# Designing a minibinder against a DUF3000 family protein

Our target is a DUF3000 family protein from Scrofimicrobium.

Target sequence: MTIHEPPHDFVNALLSIRDANLPDGLLVKEVPAPGRLAPYAAAINLTTEAEQGDHPLAHSTFVLLYDPEQTDNWGGDLRLVGHVRTQIDQEMSADPVLVDMTWADFLTSLDEAGAHYESPLGTVTRELSQSFGGLELRASALNIELRCSWTPQSQIGNHYEAWANFILLTAGCGEDHPFGLEVRGD

Starting binder: MDEDEPMDYKEMLEFGKEFAKENAKNGDPEDAQYIFFTAFHIFAPYIIMDEPISRKELREKVEKRLGL

Computed backbone of the complex, before any changes:
């Protein structure tokens, strides 16, 4: 009886996620992968410790997929899927460039972490929701949402760290990198 | 073989292969592969989160998932 070995690339990706150095300010929890997206999948929730109104500022899911039958569609055997929903205030909600900046910040976060990628796809959504009824906990909410996927072309741990930094950035918890400080000592 | 000691990731992989071989219906290779996938998805979170799980605990979880 022959059982095919687990894919080395997927196991190595799991190990790189385990060994990653995440920024402070996130609660991390493994969760079941959504749906049956691939023969091998793993999913992790990253949620800001910072809250507003009994809800985290940002809540996200990072999904790792491995499917060798999708190589032509993905441009590789691995695919990453990201989902984040972040509370925003009225000033941010009214900003005409918010949607474009959110996408640009996502890609920049990957670049800054050395997380090389191909075929990024995604949708950024500005969300206003209104609740009704005397027993409802929430009257209204303003959120920005990103749903994305991309094909990693480098170590998965760097993508996971980039995602974590991006989540904090969207929540206003990110570390600032003033231009001179990054190149201090030149 | 201590059923109560935590496994590392290599031991989890070996458990999955052994369990699938032992439990495949009529020794069917496709059923063995399906059982292995099920076991792998159950133990992969323990790799990612670096959480301990014993062979006994993992067997119980896989058996429950498969209805054994």
């Amino acid at each position: 009886m022959t059982i095919h070995e687990p894919p080395h690339d997927f196991v190595n990706a799991l190990l790189s996620i385990r060994d990653a150095n995440l920024p402070d300010g996130l609660l991390v929890k493994e969760v079941p992968a959504p749906g049956r997206l691939a023969p091998y999948a793993a999913a992790i929730n990253l949620t800001t410790e910072a809250e507003q109104g009994d809800h985290p500022l940002a809540h996200s899911t990072f999904v790792l997929l491995y499917d060798p039958e999708q190589t032509d569609n993905w441009g590789g055997d691995l695919r990453l899927v990201g989902h984040v929903r972040t509370q925003i205030d009225q000033e941010m909600s009214a900003d005409p460039v918010l949607v474009d900046m959110t996408w640009a910040d996502f890609l920049t976060s990957l670049d800054e972490a050395g997380a090389h990628y191909e075929s990024p796809l995604g949708t950024v959504t500005r969300e206003l929701s209104q609740s009704f009824g005397g027993l409802e906990l929430r009257a209204s909410a303003l959120n920005i949402e990103l749903r994305c996927s991309w094909t990693p072309q480098s170590q998965i741990g760097n993508h996971y760290e980039a995602w974590a930094n991006f989540i904090l950035l969207t929540a206003g918890c990110g570390e600032d990198h003033p231009f001179g400080l990054e190149v201090r000592g030149d | 073989m201590d059923e109560d000691e935590p496994m590392d990731y290599k031991e989890m992989l070996e458990f999955g292969k052994e369990f699938a071989k032992e439990n495949a219906k009529n020794g069917d290779p496709e059923d063995a592969q399906y059982i292995f996938f099920t076991a792998f998805h159950i133990f992969a979170p323990y790799i990612i989160m670096d959480e301990p799980i014993s062979r006994k605990e993992l067997r119980e979880k896989v058996e429950k998932r498969l209805g054994l």

Every structure and outcome here is computed, and none comes from a binding experiment.

## F37R

We begin in the binder's second helix, where F37 rests against the target's P39 and Y40. F37R is predicted to be highly beneficial for binding, and it becomes our template, the design we build on.

Arginine keeps both contacts. Elsewhere, binder Q33 gains a hydrogen bond to target H4, while binder K17 loses its salt bridge to target E5. Perhaps this site prefers a flexible chain with a polar tip, but the contacts don't explain so large a gain.

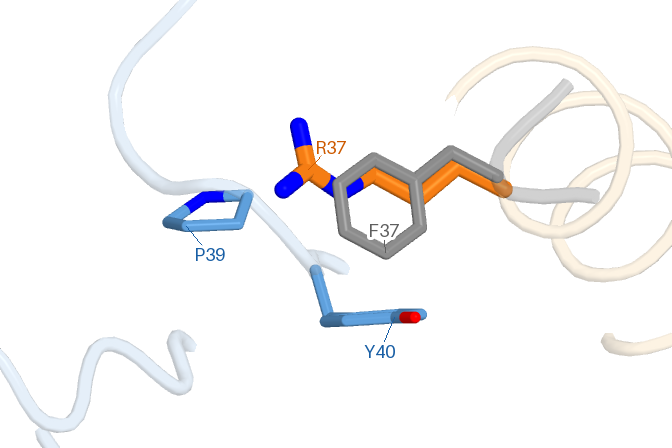
F37R beside target P39 and Y40, with the old side chain gray, the new one orange and target residues blue. Dashes in these pictures mark polar contacts in a single prediction; the text counts only contacts that most of the models share.

## Q33K

One turn back, binder Q33 lies against target H4 and hydrogen-bonds to it, backbone included. Q33K and the template come out equivalent in the prediction, so we keep glutamine. Lysine gives up the bonds but still touches H4, which suggests that those bonds are dispensable.

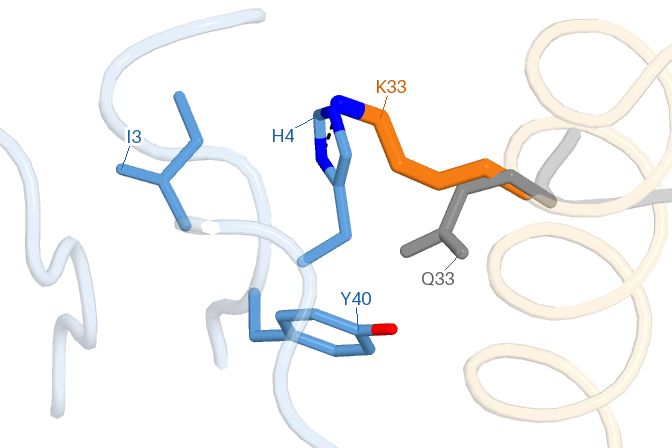
Q33K with target I3, H4 and Y40.

## P45M

Further along that helix, binder P45 touches target E30. With P45M, the modelled complex seems more tightly bound, and this mutant becomes the template.

Methionine also touches E30, and binder K17 recovers its salt bridge, though a few other contacts disappear. Proline lacks the backbone NH that a helix uses for hydrogen bonding, so removing it may let this helix sit better.

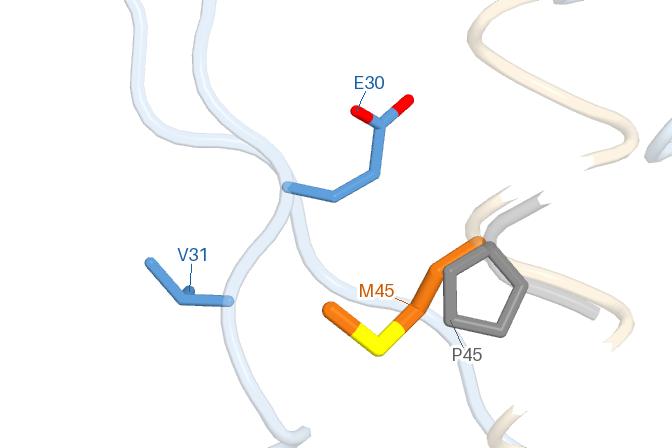
P45M with target E30 and V31.

## Q33H

Back to binder Q33, which in this template touches target H4 and bonds to its backbone. After Q33H, the binder is predicted to hold on far more loosely, so the template stands.

Histidine leaves H4, bonding to the target's T2 backbone and touching I3. Since lysine was tolerated, the likely trouble is a rigid ring that cannot lie along H4 as a flexible chain can.

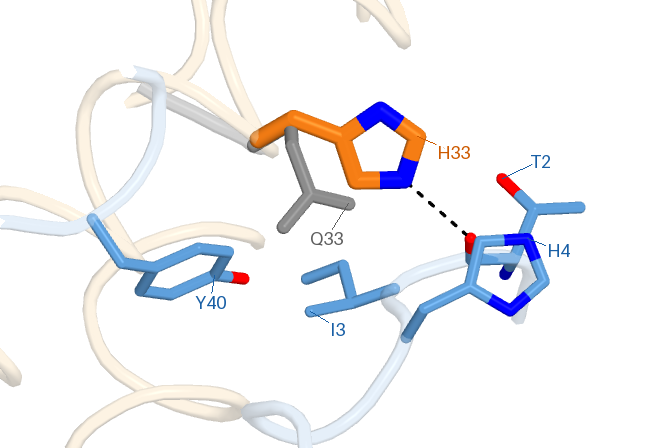
Q33H with target T2, I3, H4 and Y40.

## M1P/R37E/H41N

Now three mutations together. Binder M1 has no persistent partner, R37 touches target Y40, and H41 touches Y40 and bonds to the backbone of target A41. M1P/R37E/H41N is predicted to benefit binding, and we carry all three forward.

The new proline also stays clear of the target. E37 forms a salt bridge with target R36 and touches P39 and Y40, while N41 bonds to the backbone of both P39 and A41. Binder Y34 and A44 also pick up target R36 and L14, respectively. Charge pairing and backbone bonding are plausible reasons, but this mutant cannot divide the credit.

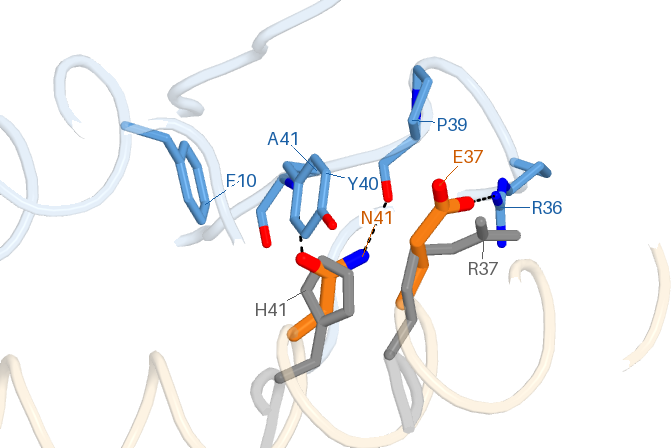
R37E/H41N with target F10, R36, P39, Y40 and A41.

## Y34Q

What about binder Y34, now leaning on target R36? The calculation puts Y34Q level with the template, so tyrosine stays. Glutamine only grazes R36, so the ring's contact probably contributes little.

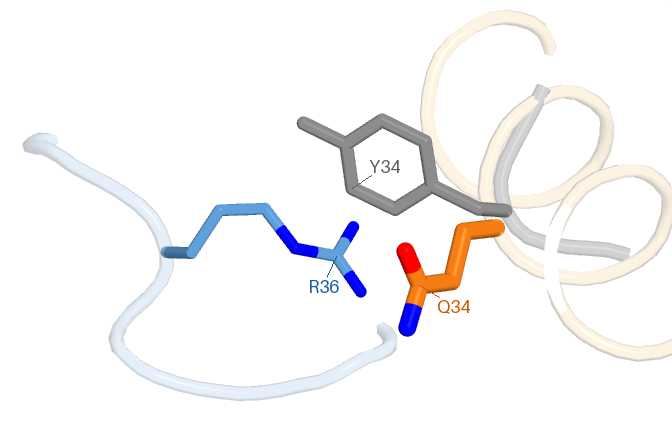
Y34Q with target R36.

## N41M

Binder N41 bonds to the target backbone at P39 and A41 and nestles against Y40 and A41. With N41M, the modelled complex seems much more loosely bound, and we keep asparagine.

Methionine touches target F10, Y40 and A41, but both backbone bonds vanish, as does the salt bridge from binder E37. Extra hydrophobic contact apparently cannot make up for leaving backbone groups without a polar partner.

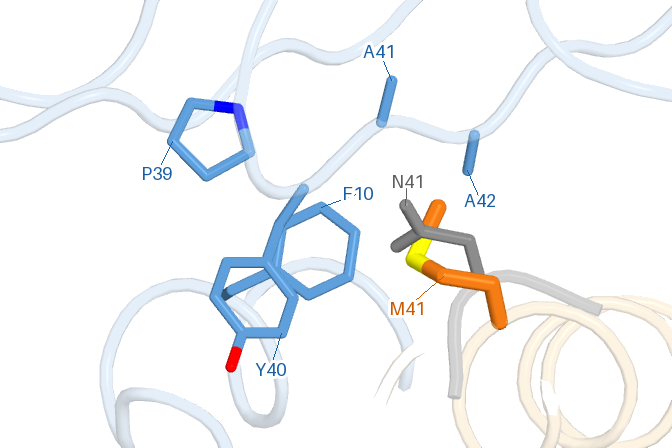
N41M with target F10, P39, Y40, A41 and A42.

## A32S

Near the start of the second helix, binder A32 meets the target's M1 and I3. After A32S, the predicted grip is about as tight as before, and the template stays. Serine keeps I3, but both it and binder K21 lose target M1, so that terminal residue seems to matter little.

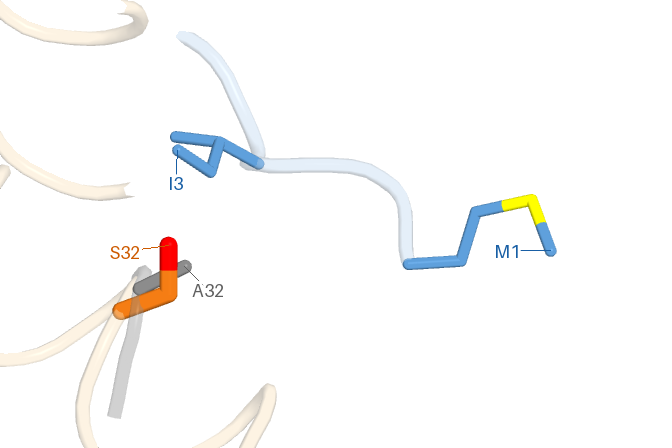
A32S with target M1 and I3.

## K21R

From the first helix, binder K21 also reaches target M1 and I3. K21R is predicted to be neutral for binding, so we leave lysine in place. Arginine touches only I3, where either long side chain presumably serves.

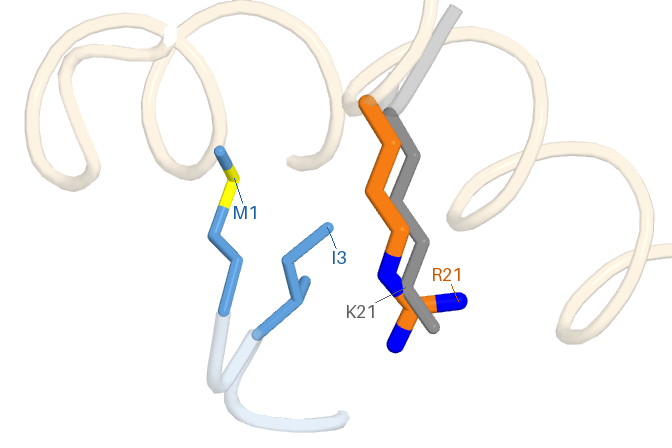
K21R with target M1 and I3.

## E37K

Binder E37 pairs with target R36 and lies against P39 and Y40. E37K comes out worse than the template in the prediction, so glutamate stays.

Lysine keeps P39 and Y40 but loses the salt bridge, and binder Y34 loses R36 too. Placing a positive charge near R36 probably costs something. Remember, though, that arginine beat phenylalanine here in an earlier template, so charge cannot be the whole story.

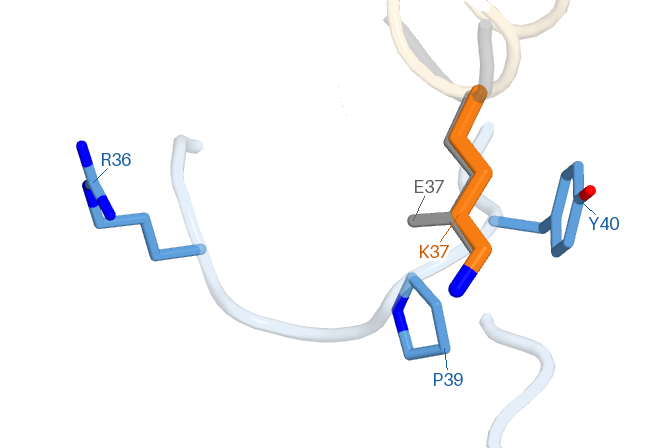
E37K with target R36, P39 and Y40.

## M49Q

Toward the end of the second helix, binder M49 touches target E30. With M49Q, the modelled complex seems just as tightly bound, and the template is unchanged. Glutamine makes the same contact, suggesting that this spot doesn't require a hydrophobic residue.

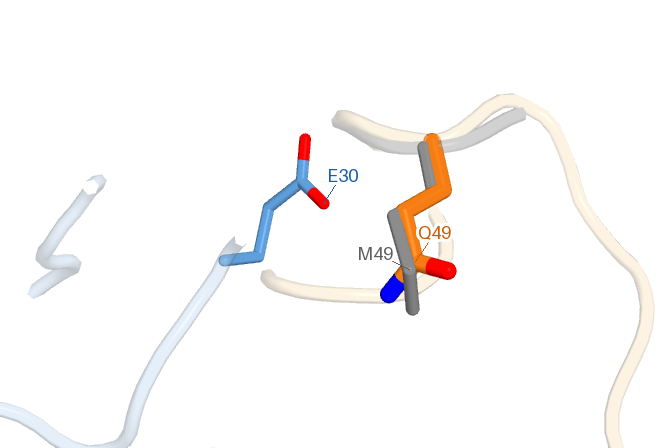
M49Q with target E30.

## L13H

In the first helix, binder L13 sits against target P6. After L13H, the binder is expected to hold on far more loosely than the template does, so leucine stays.

Histidine merely brushes target E5 and P6. Binder K17 loses E5, salt bridge included, and binder K21 loses target I3. A polar ring probably fits poorly against proline and unsettles this helix's hold on the target's N-terminal stretch.

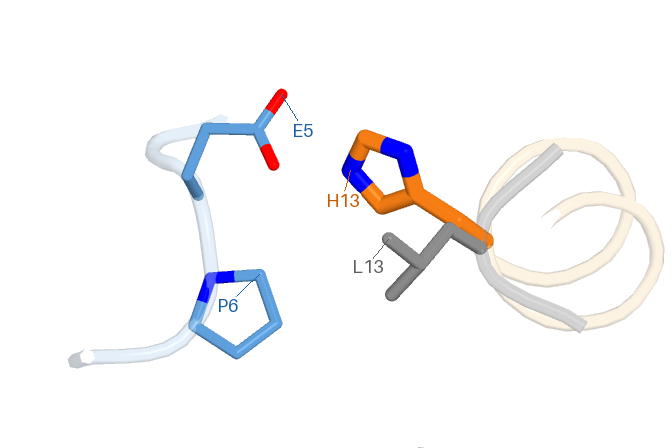
L13H with target E5 and P6.

## A20G

Binder A20, in the same helix, just grazes target I3. A20G is predicted to be neutral, and we keep alanine.

Glycine makes no lasting contact, so the methyl group seems to add little. Notice that a few other contacts disappear, including the salt bridge from binder E37, which warns us against resting too much on that one bond.

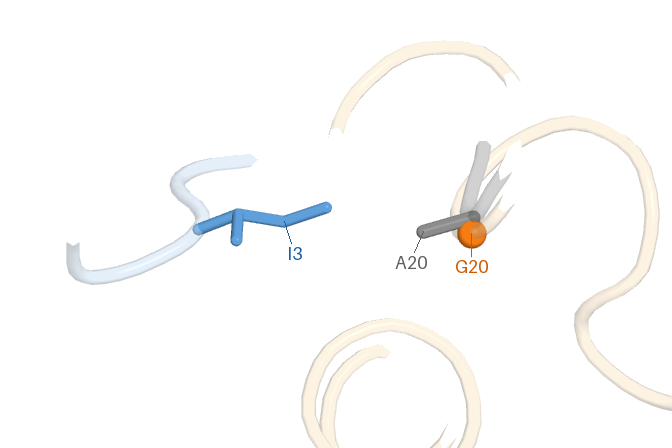
A20G with target I3.

## N41I

We return to binder N41 and its bonds to the backbone of target P39 and A41. The calculation places N41I far below the template, so asparagine remains.

Isoleucine touches only target Y40, and binder E37 loses R36 and P39. Like methionine, it has no polar group to offer the backbone, which is the likely shared cause.

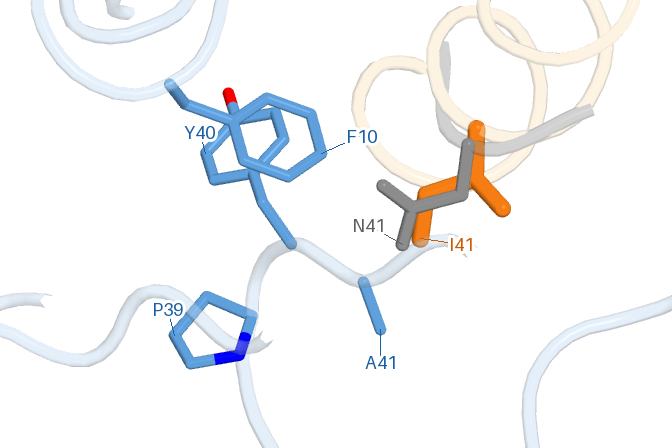
N41I with target F10, P39, Y40 and A41.

## Y34W

Again we take binder Y34, beside target R36. With Y34W, the modelled complex seems about as tightly bound, so the template stands. Tryptophan keeps the contact, and given the glutamine result, this position appears permissive.

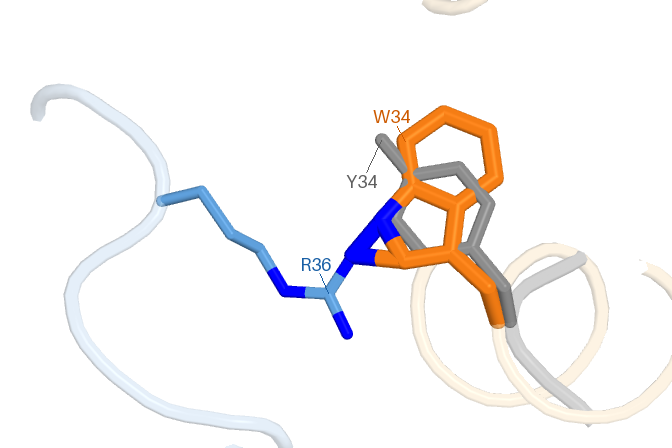
Y34W with target R36.

## M45Q

In the current template, binder M45 spans target E30, V31 and P32. After M45Q, the binder is predicted to hold on about as tightly, and methionine stays.

Glutamine touches only E30. That supports the idea that the earlier gain came from removing proline more than from methionine's wider reach.

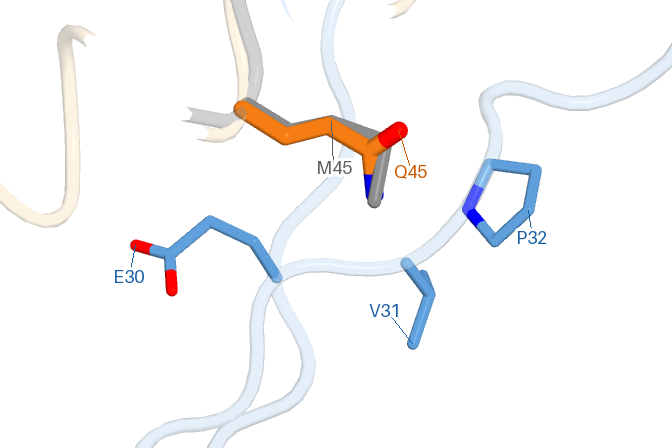
M45Q with target E30, V31 and P32.

## What this target wants

Our best design carries M1P/F37E/H41N/P45M relative to the start. It is predicted to bind far better, with a confidently modelled interface.

Final binder: PDEDEPMDYKEMLEFGKEFAKENAKNGDPEDAQYIFETAFNIFAMYIIMDEPISRKELREKVEKRLGL

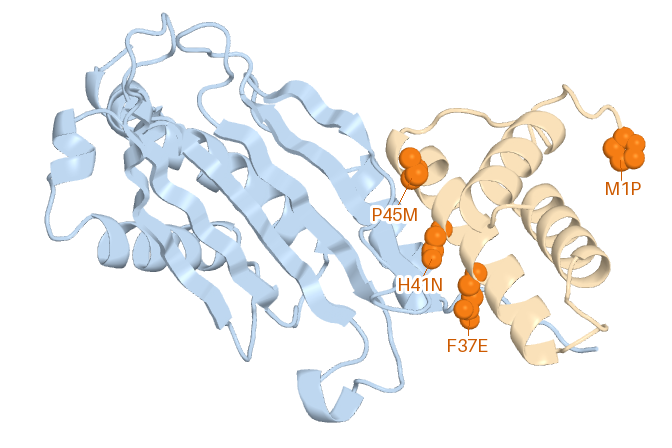
The final complex, with the target pale blue, the binder pale orange and side chains that differ from the start as orange spheres.

The binder's second helix carries most of the interface. Its F36, F40, I47 and I48 cover a hydrophobic surface that includes target I3, P6, F10, L14 and I44, although none of those four was varied.

Around that core, the predictions favor asparagine at binder position 41, bonding to the target's P39 and A41 backbone, and glutamate at 37, near target R36. They favor leucine at 13 against target P6, a flexible glutamine or lysine at 33 along target H4, and a helix-friendly methionine or glutamine at 45. Binder positions 20, 21, 32, 34 and 49 tolerate the substitutions tried.

Finally, the predictions favor avoiding hydrophobic side chains at binder position 41, histidine at 13 or 33, phenylalanine or lysine at 37, and proline at 45.